# Designing a minibinder against an acyl carrier protein

An isoleucine on a loop of the target offers a binder two handholds: a greasy side chain to pack against and a backbone to hydrogen-bond with. The target is an acyl carrier protein from Cognatishimia, and the binder is a helical miniprotein of 81 residues.

Target sequence: MTDNTSSVATWPEDLEPEKLDQIIAIIAKEGMVDIESVTPGATLESLSIASVDVVSILMAVEEDLGIYVPIDNELAAAKNLSEFIAKIASQGDGESDAGSPAAI

Starting binder: MSREEYYRRFYEFLKEQDFRTDSEFLEKLFQDIYEELRRIFTKFFPDGDKLSEEEEKKLERLIKAFEYLAEVLAKKRRRRQ

This is the structural model for those sequences.
Amino acid sequence: MTDNTSSVATWPEDLEPEKLDQIIAIIAKEGMVDIESVTPGATLESLSIASVDVVSILMAVEEDLGIYVPIDNELAAAKNLSEFIAKIASQGDGESDAGSPAAI
Amino acid sequence: MSREEYYRRFYEFLKEQDFRTDSEFLEKLFQDIYEELRRIFTKFFPDGDKLSEEEEKKLERLIKAFEYLAEVLAKKRRRRQ
């Protein structure tokens, strides 16, 4: 109830728990870190996850979940694993309204 | 072809690649992987007889990661045609 608790990073709440758990497991496995250290406030840097491991994570996400994650500056701007996972999950949500009429 | 000769040819091919793109993050990933490959090759190749099991796994991961990024870059370049 104090001000300090509001600054704690949390996982994205709109994400299906099963998908979240799958992505966390992939990060731990490919990043070669203890799954308990994969926390919302952790960073790729704080976990010493190398660039090769980042690529391996994205490869595994695509292979296991069918989600292609663009390697762009928005992904690079993720400040912690919570934002990193949110970016990954947003790609999997997809715009399923492709049948919506084009306005222009 | 021996394993050593294959890796040496891969490294020479790697040195000729151009990784420039509009994604600074993609370029950083390429550069970091290239640097790790270079470190393994330069440490290993004058006198490297065998890679340890750990070094072999790391090299395999690096090669696979590089190939993935190369395909990503090739797709980006085809869209620009």

All structures here are computed, and every gain or loss in binding reflects a model's assessment of the predicted interface rather than a measurement. Each mutant is built on the baseline, the best design so far, and compared with it.

## The target's valines and the neighboring loop

Binder Ile33, on helix 2, rests on target Val52, while binder Leu69, on helix 3, rests on target Val55. What happens with I33V and L69F together?

Result: Predicted affinity falls sharply, and the model cannot place the binder reliably. Valine may leave a gap, or phenylalanine may crowd the interface, but the pair cannot tell us which.

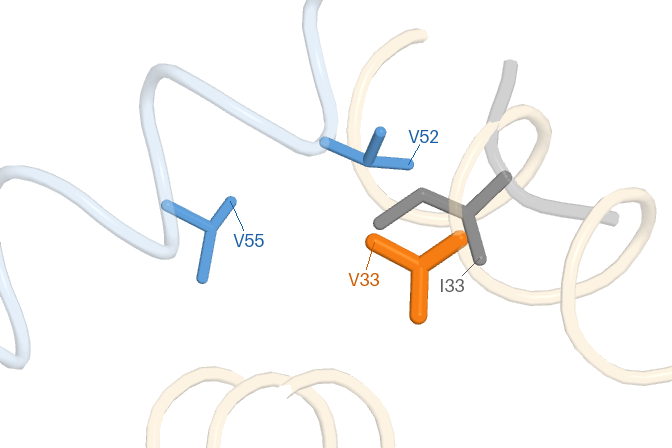
I33V near target Val52 and Val55, with the old side chain gray, the new one orange and target residues blue. Each close-up shows one of several predicted models, with close polar atoms joined by dashes; some don't hold up in repeat predictions, and the text doesn't count them.

Binder Val72, on helix 3, only grazes target Tyr68. What does V72M do?

Result: The calculation favors it, and this mutant becomes the baseline. Met72 packs against target Tyr68 and Ile71. Its longer, flexible side chain probably reaches nonpolar surface that valine cannot.

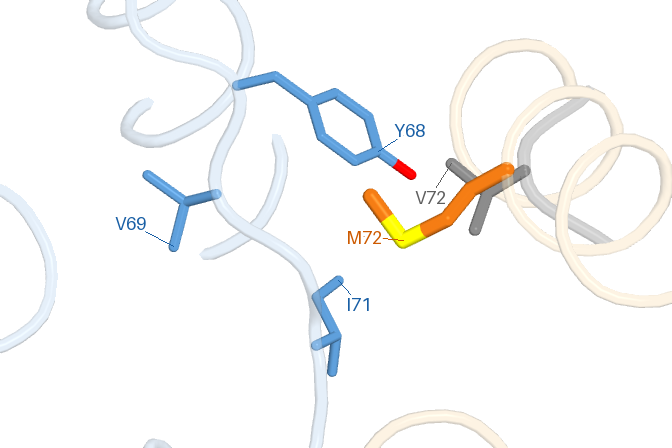
V72M with target Tyr68, Val69 and Ile71.

## Around target Ser51 and Val55

Binder Leu29, on helix 2, lies against target Ser51, Val54, Val55 and Ile71, whereas Glu4, on helix 1, has no lasting target contact. How does E4R with L29A fare?

Result: Predicted affinity falls. Ala29 merely brushes Ser51, and Arg4 stays clear of the target. Binder Arg61 trades packing on target Met32 and Val52 for Asp53. Removing leucine's bulk is the likelier cause, though the changes are not separated.

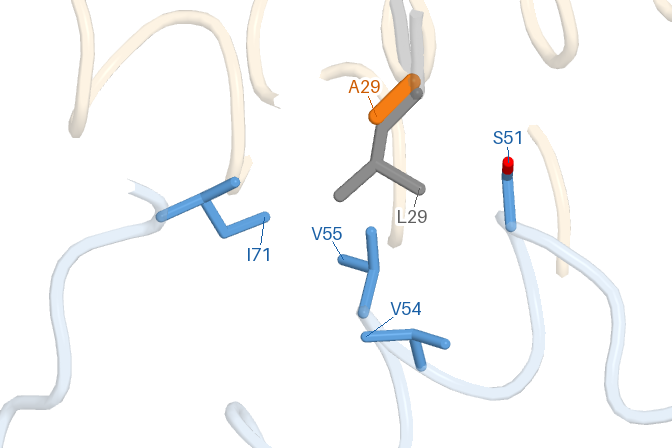
L29A with target Ser51, Val54, Val55 and Ile71.

Binder Asp32, on helix 2, touches and hydrogen-bonds to target Ser51, and Ala65, on helix 3, sits against target Val55. What follows from D32Q and A65V?

Result: This mutant is strongly disfavored by the calculation. Gln32 loses the hydrogen bond and scarcely reaches Ser51, while Val65 still meets Val55. Binder Ser23, Phe25 and Leu29 also lose their respective contacts with target Ile71, Leu75 and Val54. Either change could be shifting the binder.

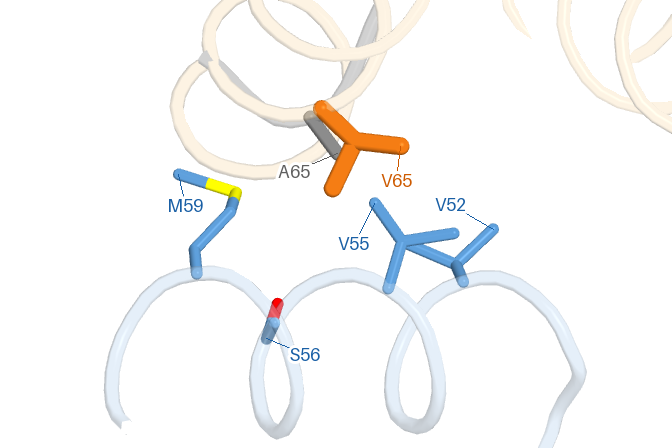
A65V with target Val52, Val55, Ser56 and Met59.

Suppose L29A, at the leucine spanning target Ser51, Val54, Val55 and Ile71, is paired with F66Y, at a helix 3 position without steady target contact. What then?

Result: Predicted affinity drops. Ala29 again only skims Ser51, and Tyr66 finds no partner. Binder Arg61 gains packing on target Asp53 but loses Met32, Val52 and its salt bridge to Glu30. L29A is common to both mutants, which strengthens the suspicion that leucine matters.

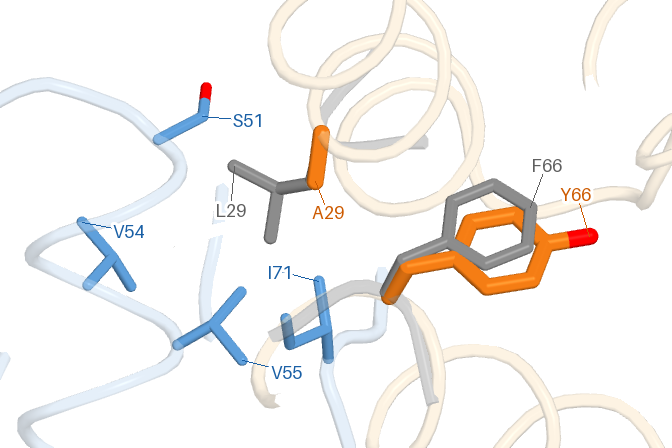
The L29A and F66Y mutant, with target Ser51, Val54, Val55 and Ile71.

Binder Leu26, on helix 2, covers target Ile71, and Ala65 meets target Val55. What is the effect of L26R with A65G?

Result: The calculation strongly disfavors the pair and yields no trustworthy binding arrangement. Arginine brings charge to a greasy contact, while glycine removes a methyl group and tends to loosen helices. Either could be responsible.

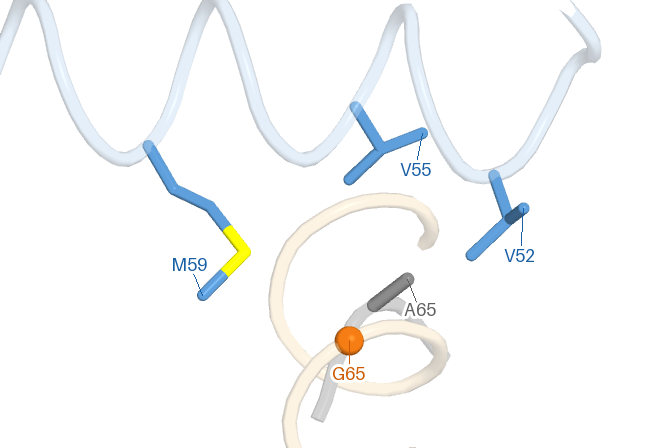
A65G overlaid on the baseline's pose, with target Val52, Val55 and Met59.

L29N, on its own, puts a polar amide where binder Leu29 meets target Ser51, Val54, Val55 and Ile71. How does the interface respond?

Result: Predicted affinity falls. Asn29 keeps Ser51 and Ile71 but loses both valines, and binder Arg61 exchanges packing on target Met32 for Asp53. Like the alanine mutants, this suggests that the position needs a sizeable hydrophobic side chain.

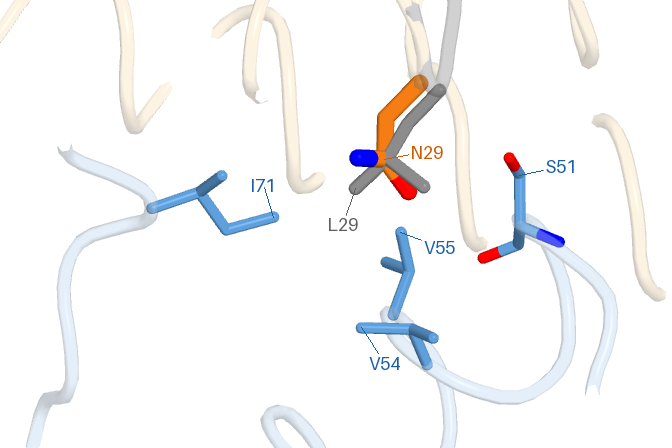
L29N with target Ser51, Val54, Val55 and Ile71.

## Along binder helix 3

Binder Ile33 now contacts target Ser51, Val52 and Val55, and Met72 contacts target Tyr68 and Ile71. What do I33M and M72Y do together?

Result: The calculation disfavors them. Met33 keeps the same partners, and Tyr72 adds target Pro70 and a hydrogen bond to Ile71's backbone. However, binder Leu29 loses Ile71 and Arg61 loses target Met32. The ring may displace its neighbors, although I33M could also contribute.

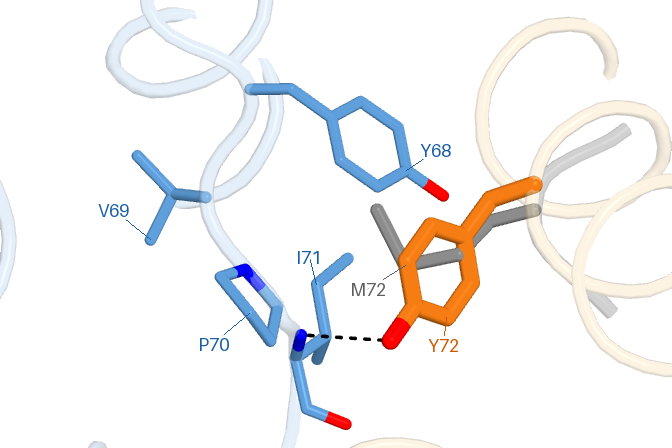
M72Y with target Tyr68, Val69, Pro70 and Ile71.

Binder Lys76, farther along helix 3, has no persistent target contact. What comes of K76M?

Result: Predicted affinity is essentially unchanged, so the baseline stays. Met76 packs on target Pro70, Ile71 and Asp72, while binder Leu29 loses target Val55. The gain and loss may offset each other.

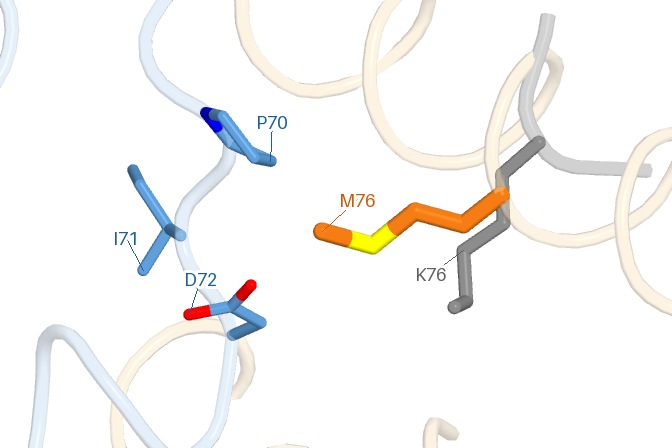
K76M with target Pro70, Ile71 and Asp72.

Binder Lys57, early in helix 3, also lacks a steady partner. Does reversing its charge with K57E matter?

Result: The calculation is about indifferent, and the change is not kept. Glu57 also stays off the target, which probably explains the tolerance.

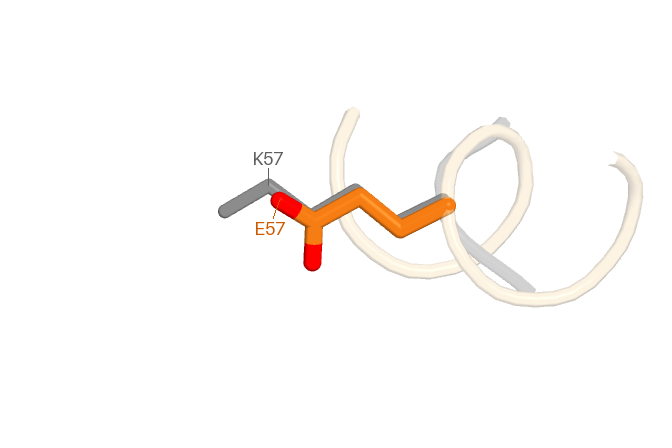
K57E, with no target residue near enough to draw.

## Around target Ser51, Ser56 and Glu62

Binder Asp32 touches target Ser51 and hydrogen-bonds to it. How does D32I fare?

Result: Predicted affinity declines. Ile32 still touches Ser51, but its side chain cannot hydrogen-bond. Binder Leu29 also loses target Val54 and Val55, and Ile33 loses Val52. The aspartate's bond, absent with glutamine too, may hold helix 2 in position.

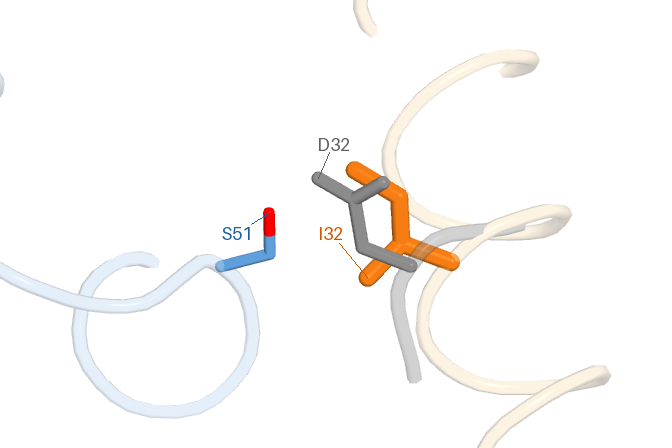
D32I with target Ser51.

Binder Ala65 presents just a methyl group to target Val55. What happens with A65N?

Result: It is disfavored by the calculation. Asn65 packs on target Val52 and Val55 and hydrogen-bonds to Ser56 and the Val52 backbone, while binder Arg61 loses target Met32. The contacts do not readily explain the decline, but burying a larger, polar group may cost more than its bonds repay.

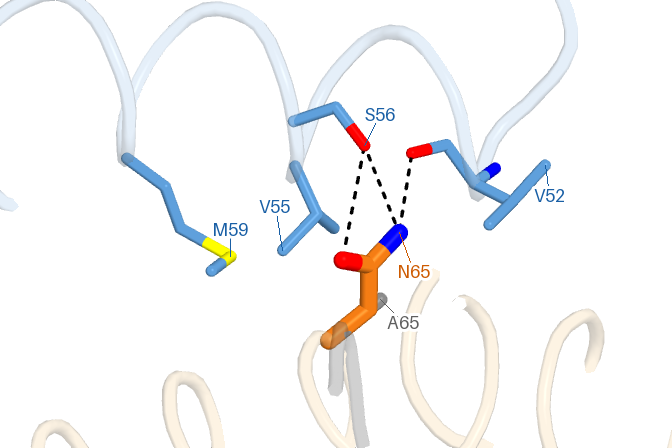
A65N with target Val52, Val55, Ser56 and Met59.

The binder's own Tyr68, on helix 3, lies on target Val55 and Met59 and hydrogen-bonds to Glu62. What does Y68K do?

Result: Predicted affinity falls. Lys68 keeps both packing partners and forms a salt bridge with Glu62, but binder Leu29 loses Val55 and Arg61 loses target Met32. A slender chain probably covers this surface less well than a ring.

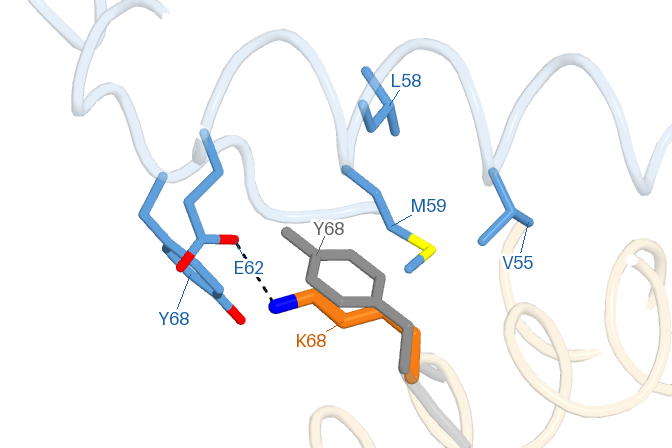
Y68K with target Val55, Leu58, Met59, Glu62 and Tyr68.

And what of Y68D, replacing the same binder tyrosine against target Val55, Met59 and Glu62?

Result: Predicted affinity falls steeply, with no dependable docked structure. Aspartate is probably too short to cover the hydrophobic surface, and its charge would repel Glu62.

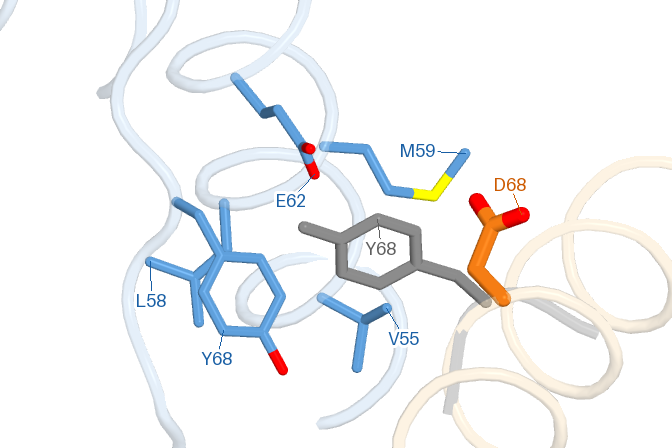
Y68D overlaid on the baseline's pose, with target Val55, Leu58, Met59, Glu62 and Tyr68.

## The edges of the site

Binder Met72 rests on target Tyr68 and Ile71. How does M72F compare?

Result: The calculation disfavors it. Phe72 adds target Pro70, and binder Glu24 gains a backbone hydrogen bond to target Asn73, while Arg61 loses target Met32. As with tyrosine, more contact brings no predicted benefit, perhaps because a rigid ring fits less easily than methionine.

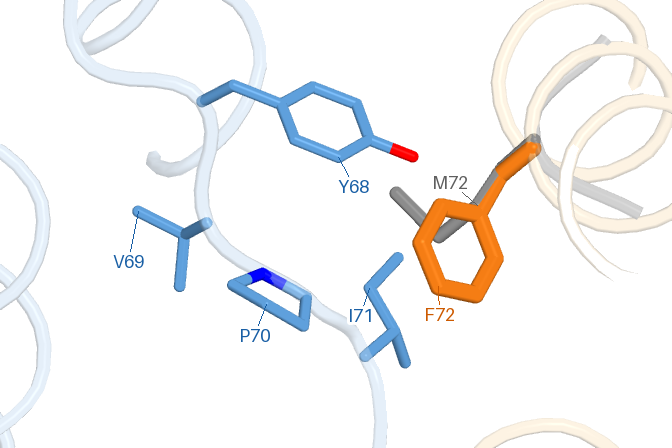
M72F with target Tyr68, Val69, Pro70 and Ile71.

Neither binder Tyr6, on helix 1, nor Lys58, on helix 3, contacts the target consistently. What do Y6R and K58R do together?

Result: Predicted affinity rises, and both changes enter the baseline. Arg6 remains off the target, Arg58 lightly touches target Met32, Ala50, Val52 and Asp53, and binder Arg61 loses its hydrogen bond to target Ser56. These contacts hardly explain the gain. Added positive charge may suit this acidic target, but neither change can be credited alone.

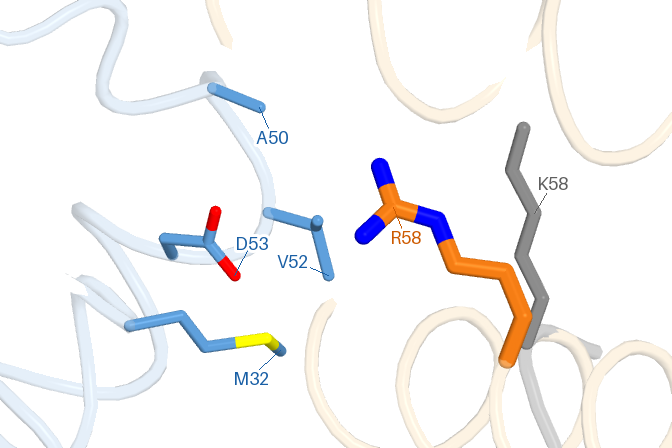
K58R with target Met32, Ala50, Val52 and Asp53.

## What this target wants

The best design carries V72M, Y6R and K58R. The calculation favors it over the start and models its interface with confidence.

Final binder: MSREERYRRFYEFLKEQDFRTDSEFLEKLFQDIYEELRRIFTKFFPDGDKLSEEEEKRLERLIKAFEYLAEMLAKKRRRRQ

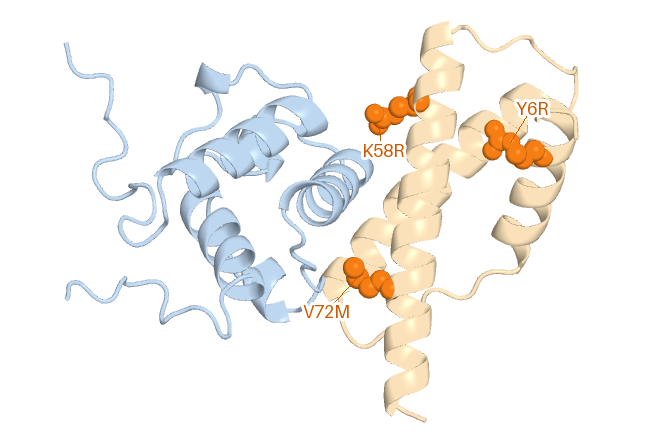
The final complex, with the target pale blue, the binder pale orange and the changed side chains as orange spheres.

The predictions favor hydrophobic coverage of target Val52, Val55 and Ile71. Binder Leu29 bridges Val55 and Ile71, with Phe25, Leu26, Ile33, Leu62 and Leu69 packing nearby. Among the residues tried, they prefer small alanine at binder position 65, flexible methionine at 72, and tyrosine at 68, where it covers target Val55 and Met59 and bonds to Glu62.

Polar contacts frame this patch: binder Asp32 to target Ser51, Ser23 to the backbone of target Ile71, and Arg61 to target Glu30 and Asp53. Of these, only Asp32 is tested by substitution. Arginines at binder positions 6 and 58 are favored as a pair, while the changes at 57 and 76 make little difference.

The predictions argue against shrinking binder Leu29 or making it polar, giving up Asp32's hydrogen bond, placing asparagine at 65, replacing Met72 with a ring, or putting a charge at 68, especially a negative one. Extra contacts alone do not ensure higher predicted affinity.